Minibinder mutations against a plant LRR protein

The target is Plant intracellular Ras-group-related LRR protein 8, from Mesangiospermae.

Target sequence: MKLTTLPPGLGSLTSLRQLHVANNKLTSLPNEIGFLTRLEVLKADNNRITTIPACIGECGSLVEALHFSNNGLKSLPCTLFKHRLQLATLDLHNTEITMDLLREFEGWEDFDERRRSKHQKQVDFRVNSAAFDEGADKN

Starting binder sequence: SDIYELTLDGDNGQIIFIVDGKKYIFYSESDGKFVPYISEDEEDLDEDAISDITFTYDKNSDELELQ

Predicted complex (target, then binder):
Amino acid sequence: MKLTTLPPGLGSLTSLRQLHVANNKLTSLPNEIGFLTRLEVLKADNNRITTIPACIGECGSLVEALHFSNNGLKSLPCTLFKHRLQLATLDLHNTEITMDLLREFEGWEDFDERRRSKHQKQVDFRVNSAAFDEGADKN
Amino acid sequence: SDIYELTLDGDNGQIIFIVDGKKYIFYSESDGKFVPYISEDEEDLDEDAISDITFTYDKNSDELELQ
């Protein structure tokens, strides 16, 4: 079974804390994910997702971990970094997201400062350098 | 009941719920409908926790429906 879409009815599972949908052929996630206000972990590695629903960036989400490695992401929700005080894992490796792109997002600098200065909880942050950006970003 | 974890991993062809620390596995029937499996050895599982949940898979579109 290799899914191309997720059912909107998933939004009715309002107690859901973890959603694991890796290793499919998903091109998007349903906006009904925004009804999952208790969701803490979203694992969507190894899909074909190009956008993350804006609802993930909204303040009603408790998401602590986002795993989107090996997807076709080109951008993120514009509010992702403004309201994500709990975000401890953000895995974007093998996507089109780069550090240069992230620096353009509102709230990126505050998020970046918080993840570096808080030693109580390890923040797992992964992103590839762009293929054309050799030596400009030493991550 | 409260459903805490849902796994729709494309490599397994199974649908897995975790409800109150108990694992429920949905298996595909011949018509693409996913139904819960409760074995004789797993008598402590609560059928009511998942009794109103049905997944239907359409292999032509690779779409999953939740009812």

All structures and binding effects described here are predicted by computer, and none is measured in a laboratory.

1. Judge the E63D candidate: does binding to the target drop? No, predicted binding holds steady. The binder's Glu63, on strand 6, only grazes target Thr4 and Thr5, whereas the shorter aspartate hydrogen bonds to Thr5. Binder Asp62 meanwhile loses its packing and a hydrogen bond with Thr4, so gain and loss may cancel. The starting design remains the current lead.

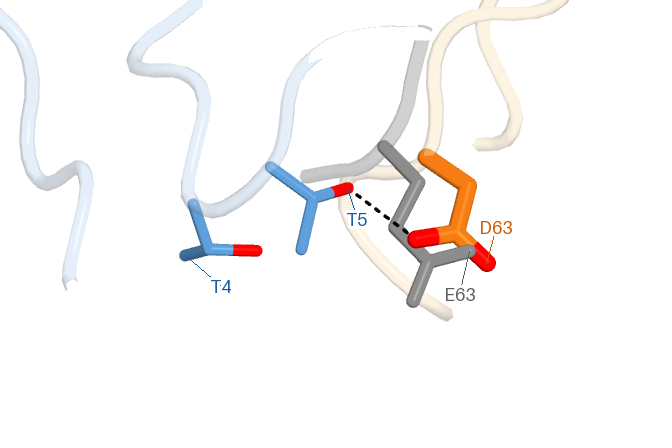
E63D beside target Thr4 and Thr5, with the old side chain in gray, the new one in orange and target residues in blue. In every panel, a dashed line is a polar contact in that particular model; the text counts only contacts that most of the models share.

2. Does F34Y favour binding or disfavour it? Neither, the prediction suggests. On binder strand 4, tyrosine rests against target Met1 just as phenylalanine does, and its added hydroxyl finds no partner on the target. The current lead keeps Phe34.

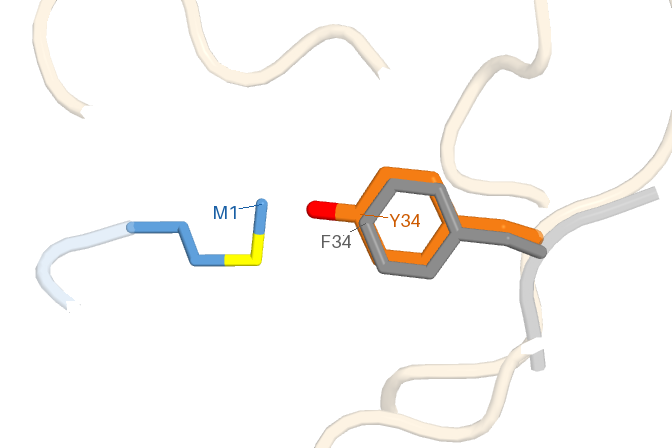
F34Y beside target Met1.

3. Does S28L make the binder hold the target better? Yes, predicted binding goes up. Ser28, on binder strand 3, has no lasting contact with the target, but leucine reaches target Met1. The larger nonpolar side chain probably helps binder Phe34 and Tyr57 bury that methionine. This candidate becomes the current lead.

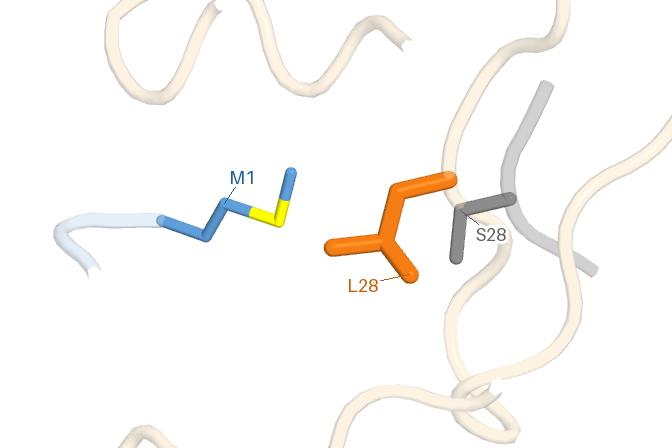
S28L beside target Met1.

4. Is D62W a help, a hindrance, or neither for binding? A predicted hindrance, so it is left behind. Tryptophan on binder strand 6 lies against target Lys2 and Thr4, but the backbone-to-backbone hydrogen bond with Thr4 disappears, as does the bond from binder Ser61 to that residue. Another hydrogen bond to Thr4 survives. The bulky ring may pull the two backbones out of alignment.

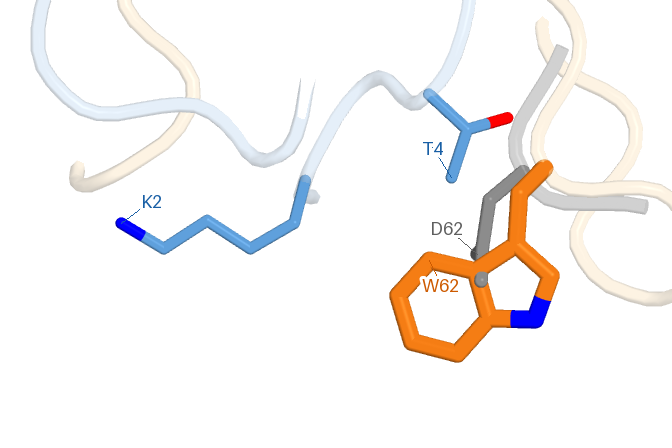
D62W beside target Lys2 and Thr4.

5. What's the likely effect of L64S? A large loss in predicted binding. Leu64, on binder strand 6, nestles against target Leu3 and Pro7. With serine there, the binder cannot be placed reliably on the target. A small polar side chain presumably leaves this hydrophobic patch uncovered, and Leu64 stays.

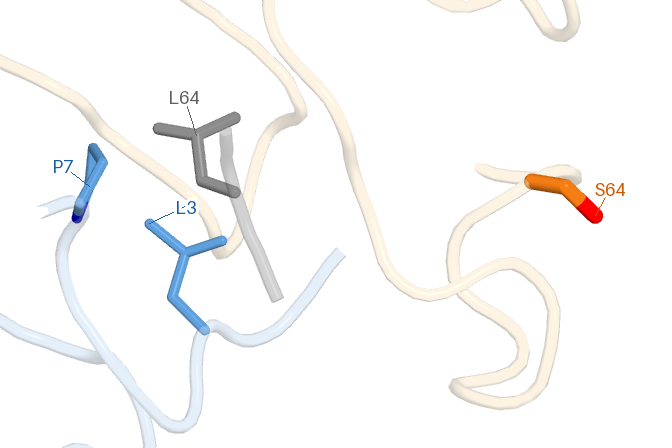
L64S laid onto the earlier design's pose, with target Leu3 and Pro7.

6. Judge the E42D/E65F candidate: does binding drop? No, it is predicted to climb, and this becomes the current lead. Binder position 42, in a loop, makes no stable target contact with either acid. On strand 6, Phe65 only brushes target Pro7, as Glu65 does before it. The contacts do not explain the gain, and neither mutation can be credited alone.

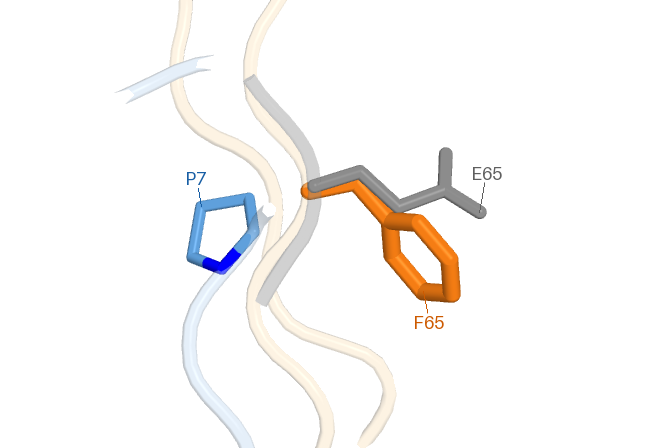
E65F beside target Pro7.

7. Does L6Y favour binding or disfavour it? It strongly disfavours it in the prediction. The binder's Leu6, on strand 1, sits against target Leu16 and Leu19 while its backbone pairs with target Gln18 and His20. Tyrosine leaves no trustworthy bound arrangement, perhaps because its large, polar-tipped ring cannot fit without disturbing that pairing. The current lead is unchanged.

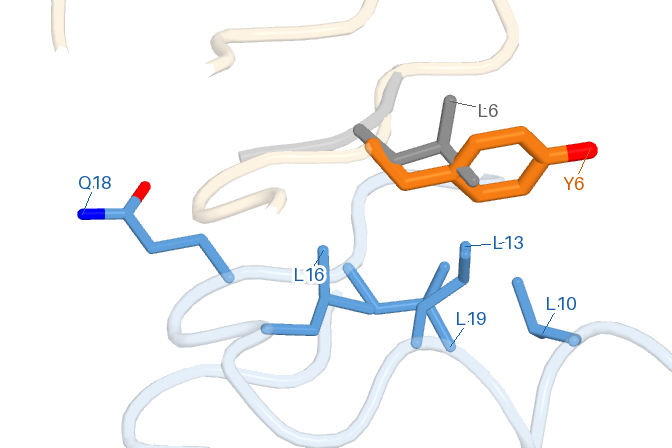
L6Y among target Leu10, Leu13, Leu16, Gln18 and Leu19.

8. Does Y4E make the binder bind better? No, predicted binding stays about the same, and binder Tyr4 is kept. Glutamate preserves the backbone hydrogen bonds from strand 1 to target Arg17 and Gln18, but gives up the ring's packing against Arg17. Binder Asp2 also loses its hydrogen bond to target Ser15. The backbone seems to matter more here than the side chain.

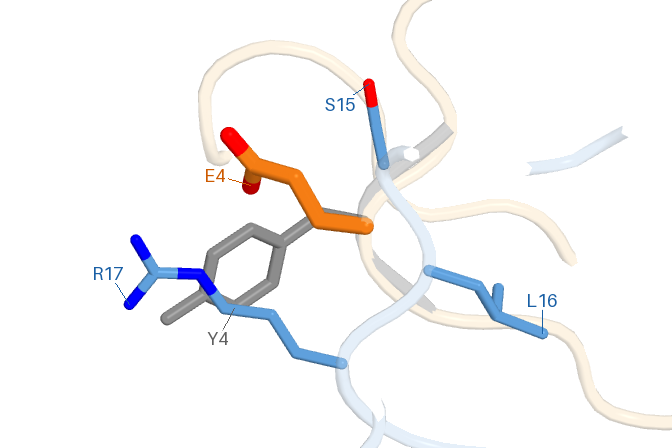
Y4E beside target Ser15, Leu16 and Arg17.

9. What is the verdict on L6F/D9L: help, hindrance, or neither? A severe hindrance to predicted binding, and neither mutation is kept. In the current lead, binder Leu6 meets target Leu16 and Leu19, while binder Asp9 hardly reaches target Met1. The candidate has no dependable placement. Given L6Y, an aromatic ring at position 6 is the likelier cause, though D9L may contribute.

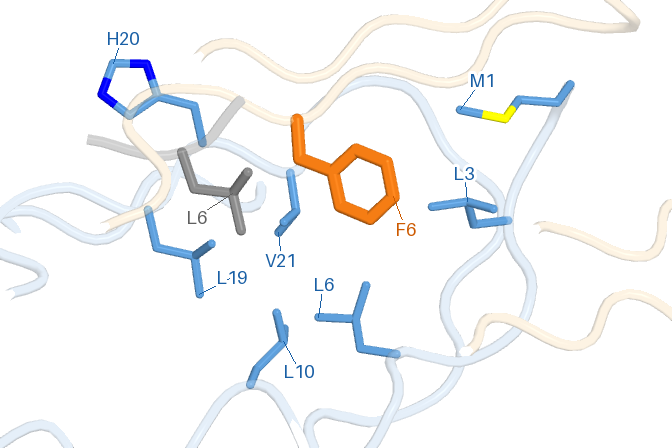
L6F laid onto the earlier design's pose, with target residues including Leu3, Leu10, Leu19 and Val21.

10. What's the likely effect of F34W? A large loss in computed binding, so binder Phe34 stays. Tryptophan still lies against target Met1, and binder Tyr4 even gains contact with target Ser15, so the contacts do not account for the fall. Since tyrosine is tolerated, the site may have room for a single ring but not a fused pair.

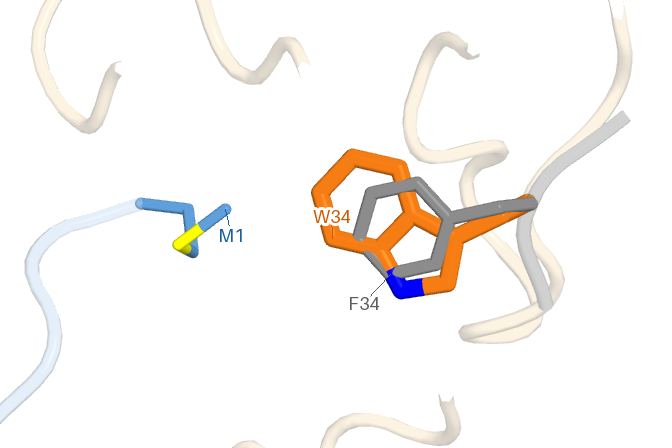
F34W beside target Met1.

11. Judge the L66N candidate: does binding drop? Yes, it drops in the prediction. Leu66, on binder strand 6, covers target Pro7, Gly9 and Leu10. Asparagine keeps Pro7 and hydrogen bonds to the Gly9 backbone, and binder Tyr4 picks up target Ser15, but the contact with Leu10 goes. These gains apparently cannot replace the nonpolar packing, and Leu66 is retained.

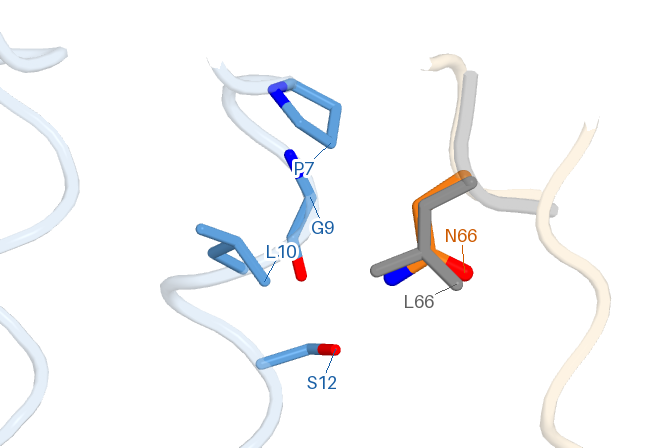
L66N beside target Pro7, Gly9, Leu10 and Ser12.

12. Does F17L favour binding or disfavour it? It is predicted to favour it, and the candidate becomes the current lead. Neither residue at this position on binder strand 2 keeps in touch with the target. Elsewhere, binder Tyr4 gains packing with target Ser15, and binder Phe55 loses it with target Leu10. The Ser15 contact also appears in poorer candidates, so the cause is unclear, though repacking within the binder is possible.

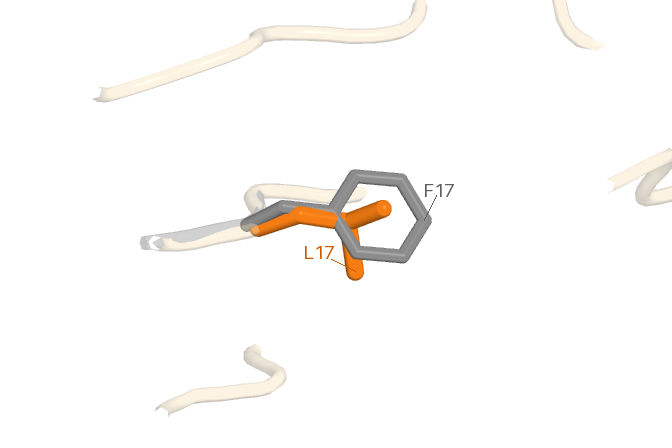
F17L, with no target residue near enough to draw.

13. Does D62V/L64K make the binder bind better? No, predicted binding is far worse, and the pair is set aside. Binder position 62 lets go of target Thr4, and position 64 of target Leu3 and Pro7. Binder Leu66 also loses target Pro7 and Gly9, and binder Tyr4 loses target Ser15. A charge on the hydrophobic patch is a plausible cause, in line with L64S, but the two mutations are not separated here.

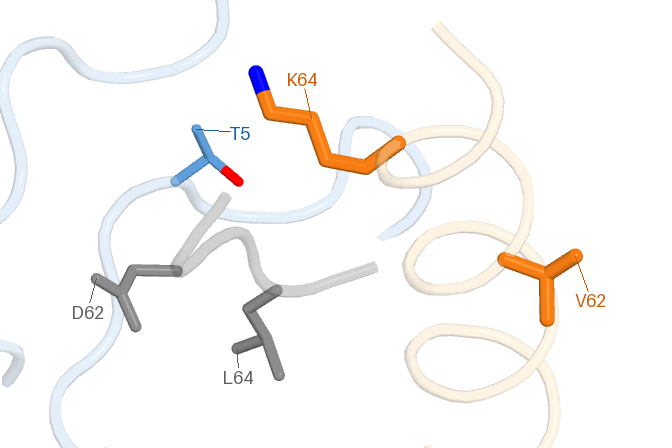
D62V/L64K near target Thr5, with the old binder laid onto the new pose.

14. Would you call D62M a help, a hindrance, or neither? Neither, really, for modelled binding. Methionine keeps the backbone hydrogen bonds and packing with target Thr4 and also reaches target Lys2 and Lys25, while binder Tyr57 gains a hydrogen bond to the Lys2 backbone. Set beside D62W, this suggests that intact backbone pairing counts for more than extra packing. The current lead keeps Asp62.

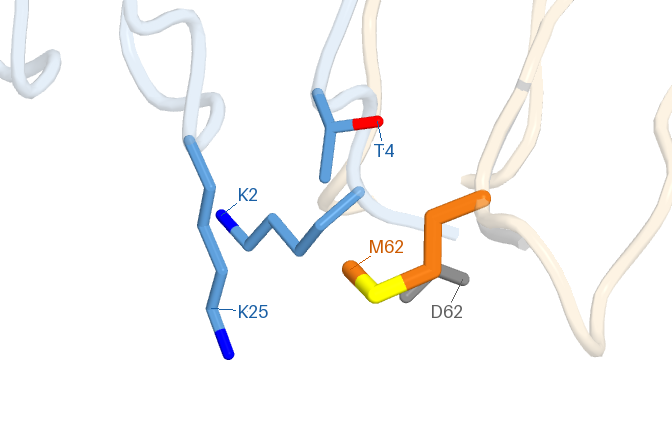
D62M beside target Lys2, Thr4 and Lys25.

15. What's the likely effect of E5F? A loss in predicted binding. Glu5, on binder strand 1, leans on target Gln18. With phenylalanine, the binder is modelled in a different pose, where the ring makes no consistent target contact. A polar side chain may suit this polar surface better, and Glu5 stays.

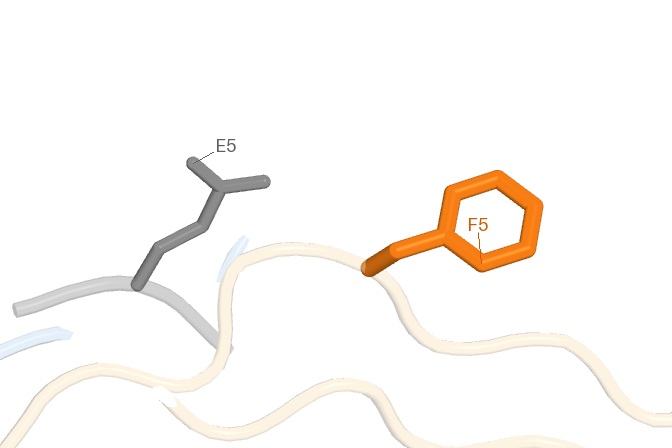
E5F with the old binder laid onto the new pose and no target residue near enough to draw.

16. Judge the D2Q/L6H candidate: does binding drop? Yes, predicted binding drops steeply, and the current lead stands. Before the mutations, binder Asp2 hydrogen bonds to target Ser15 from a loop, and binder Leu6 fits against target Leu16 and Leu19. Afterwards, the binder's placement is uncertain. A polar ring among those leucines is the probable cause, consistent with the other rings at position 6, although D2Q cannot be ruled out.

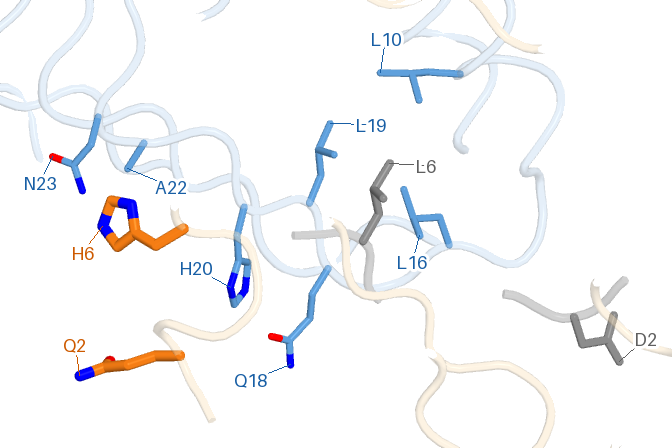
D2Q/L6H laid onto the earlier design's pose, with target residues including Leu16, Gln18, Leu19 and His20.

17. Does Y4D/T7I favour binding or disfavour it? Neither, it seems from the prediction, so the pair is not carried forward. On binder strand 1, Asp4 keeps the backbone pairing with target Arg17 and Gln18, and trades contact with target Ser15 for packing and a salt bridge with Arg17. Binder Ile7 rests on target His20, as threonine does. The salt bridge may be too exposed to water to add much, or the two mutations may offset each other.

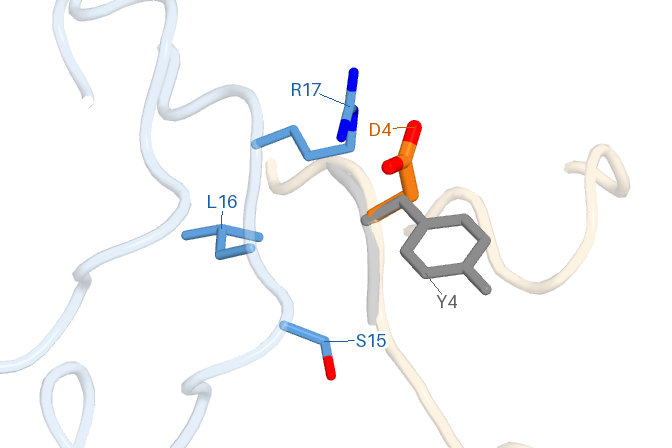
Y4D beside target Ser15, Leu16 and Arg17.

The best design overall is candidate 12, which carries F17L/S28L/E42D/E65F. It is predicted to bind far better than the starting design, and its interface is modelled with confidence.

Final binder sequence: SDIYELTLDGDNGQIILIVDGKKYIFYLESDGKFVPYISEDDEDLDEDAISDITFTYDKNSDELFLQ

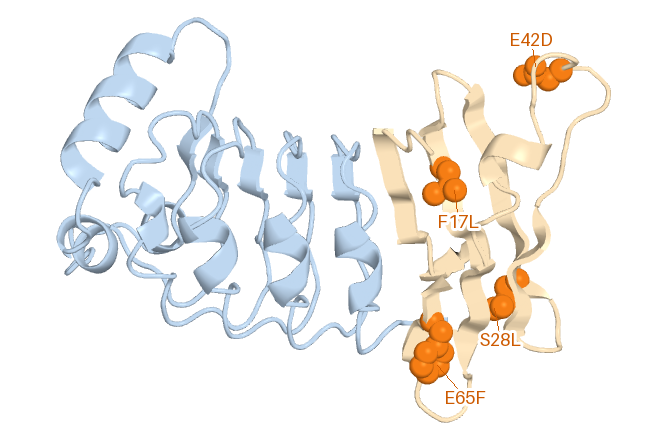
The whole final complex, with the target in pale blue, the binder in pale orange and side chains that differ from the start as orange spheres.

What does this target want from a binder? The predictions favour backbone pairing supported by hydrophobic packing. Binder positions 3, 4, 6 and 8 pair with the target backbone from Leu16 to His20, and position 62 pairs with target Thr4. Leucine suits binder positions 6, 64 and 66, which face target leucines and Pro7. Binder Leu8 similarly meets target Leu3 and Val21, though no candidate varies it. Around target Met1, the predictions favour leucine at binder position 28 and phenylalanine or tyrosine at 34. Position 4 accepts tyrosine or an acid, and position 62 aspartate or methionine, all with the pairing intact. Binder Leu17 and the Asp42/Phe65 pair are also favoured, without a clear explanation in the contacts.

The predictions argue against rings at binder position 6, phenylalanine at 5, tryptophan at 34 or 62, and polar or charged replacements for the leucines at 64 and 66.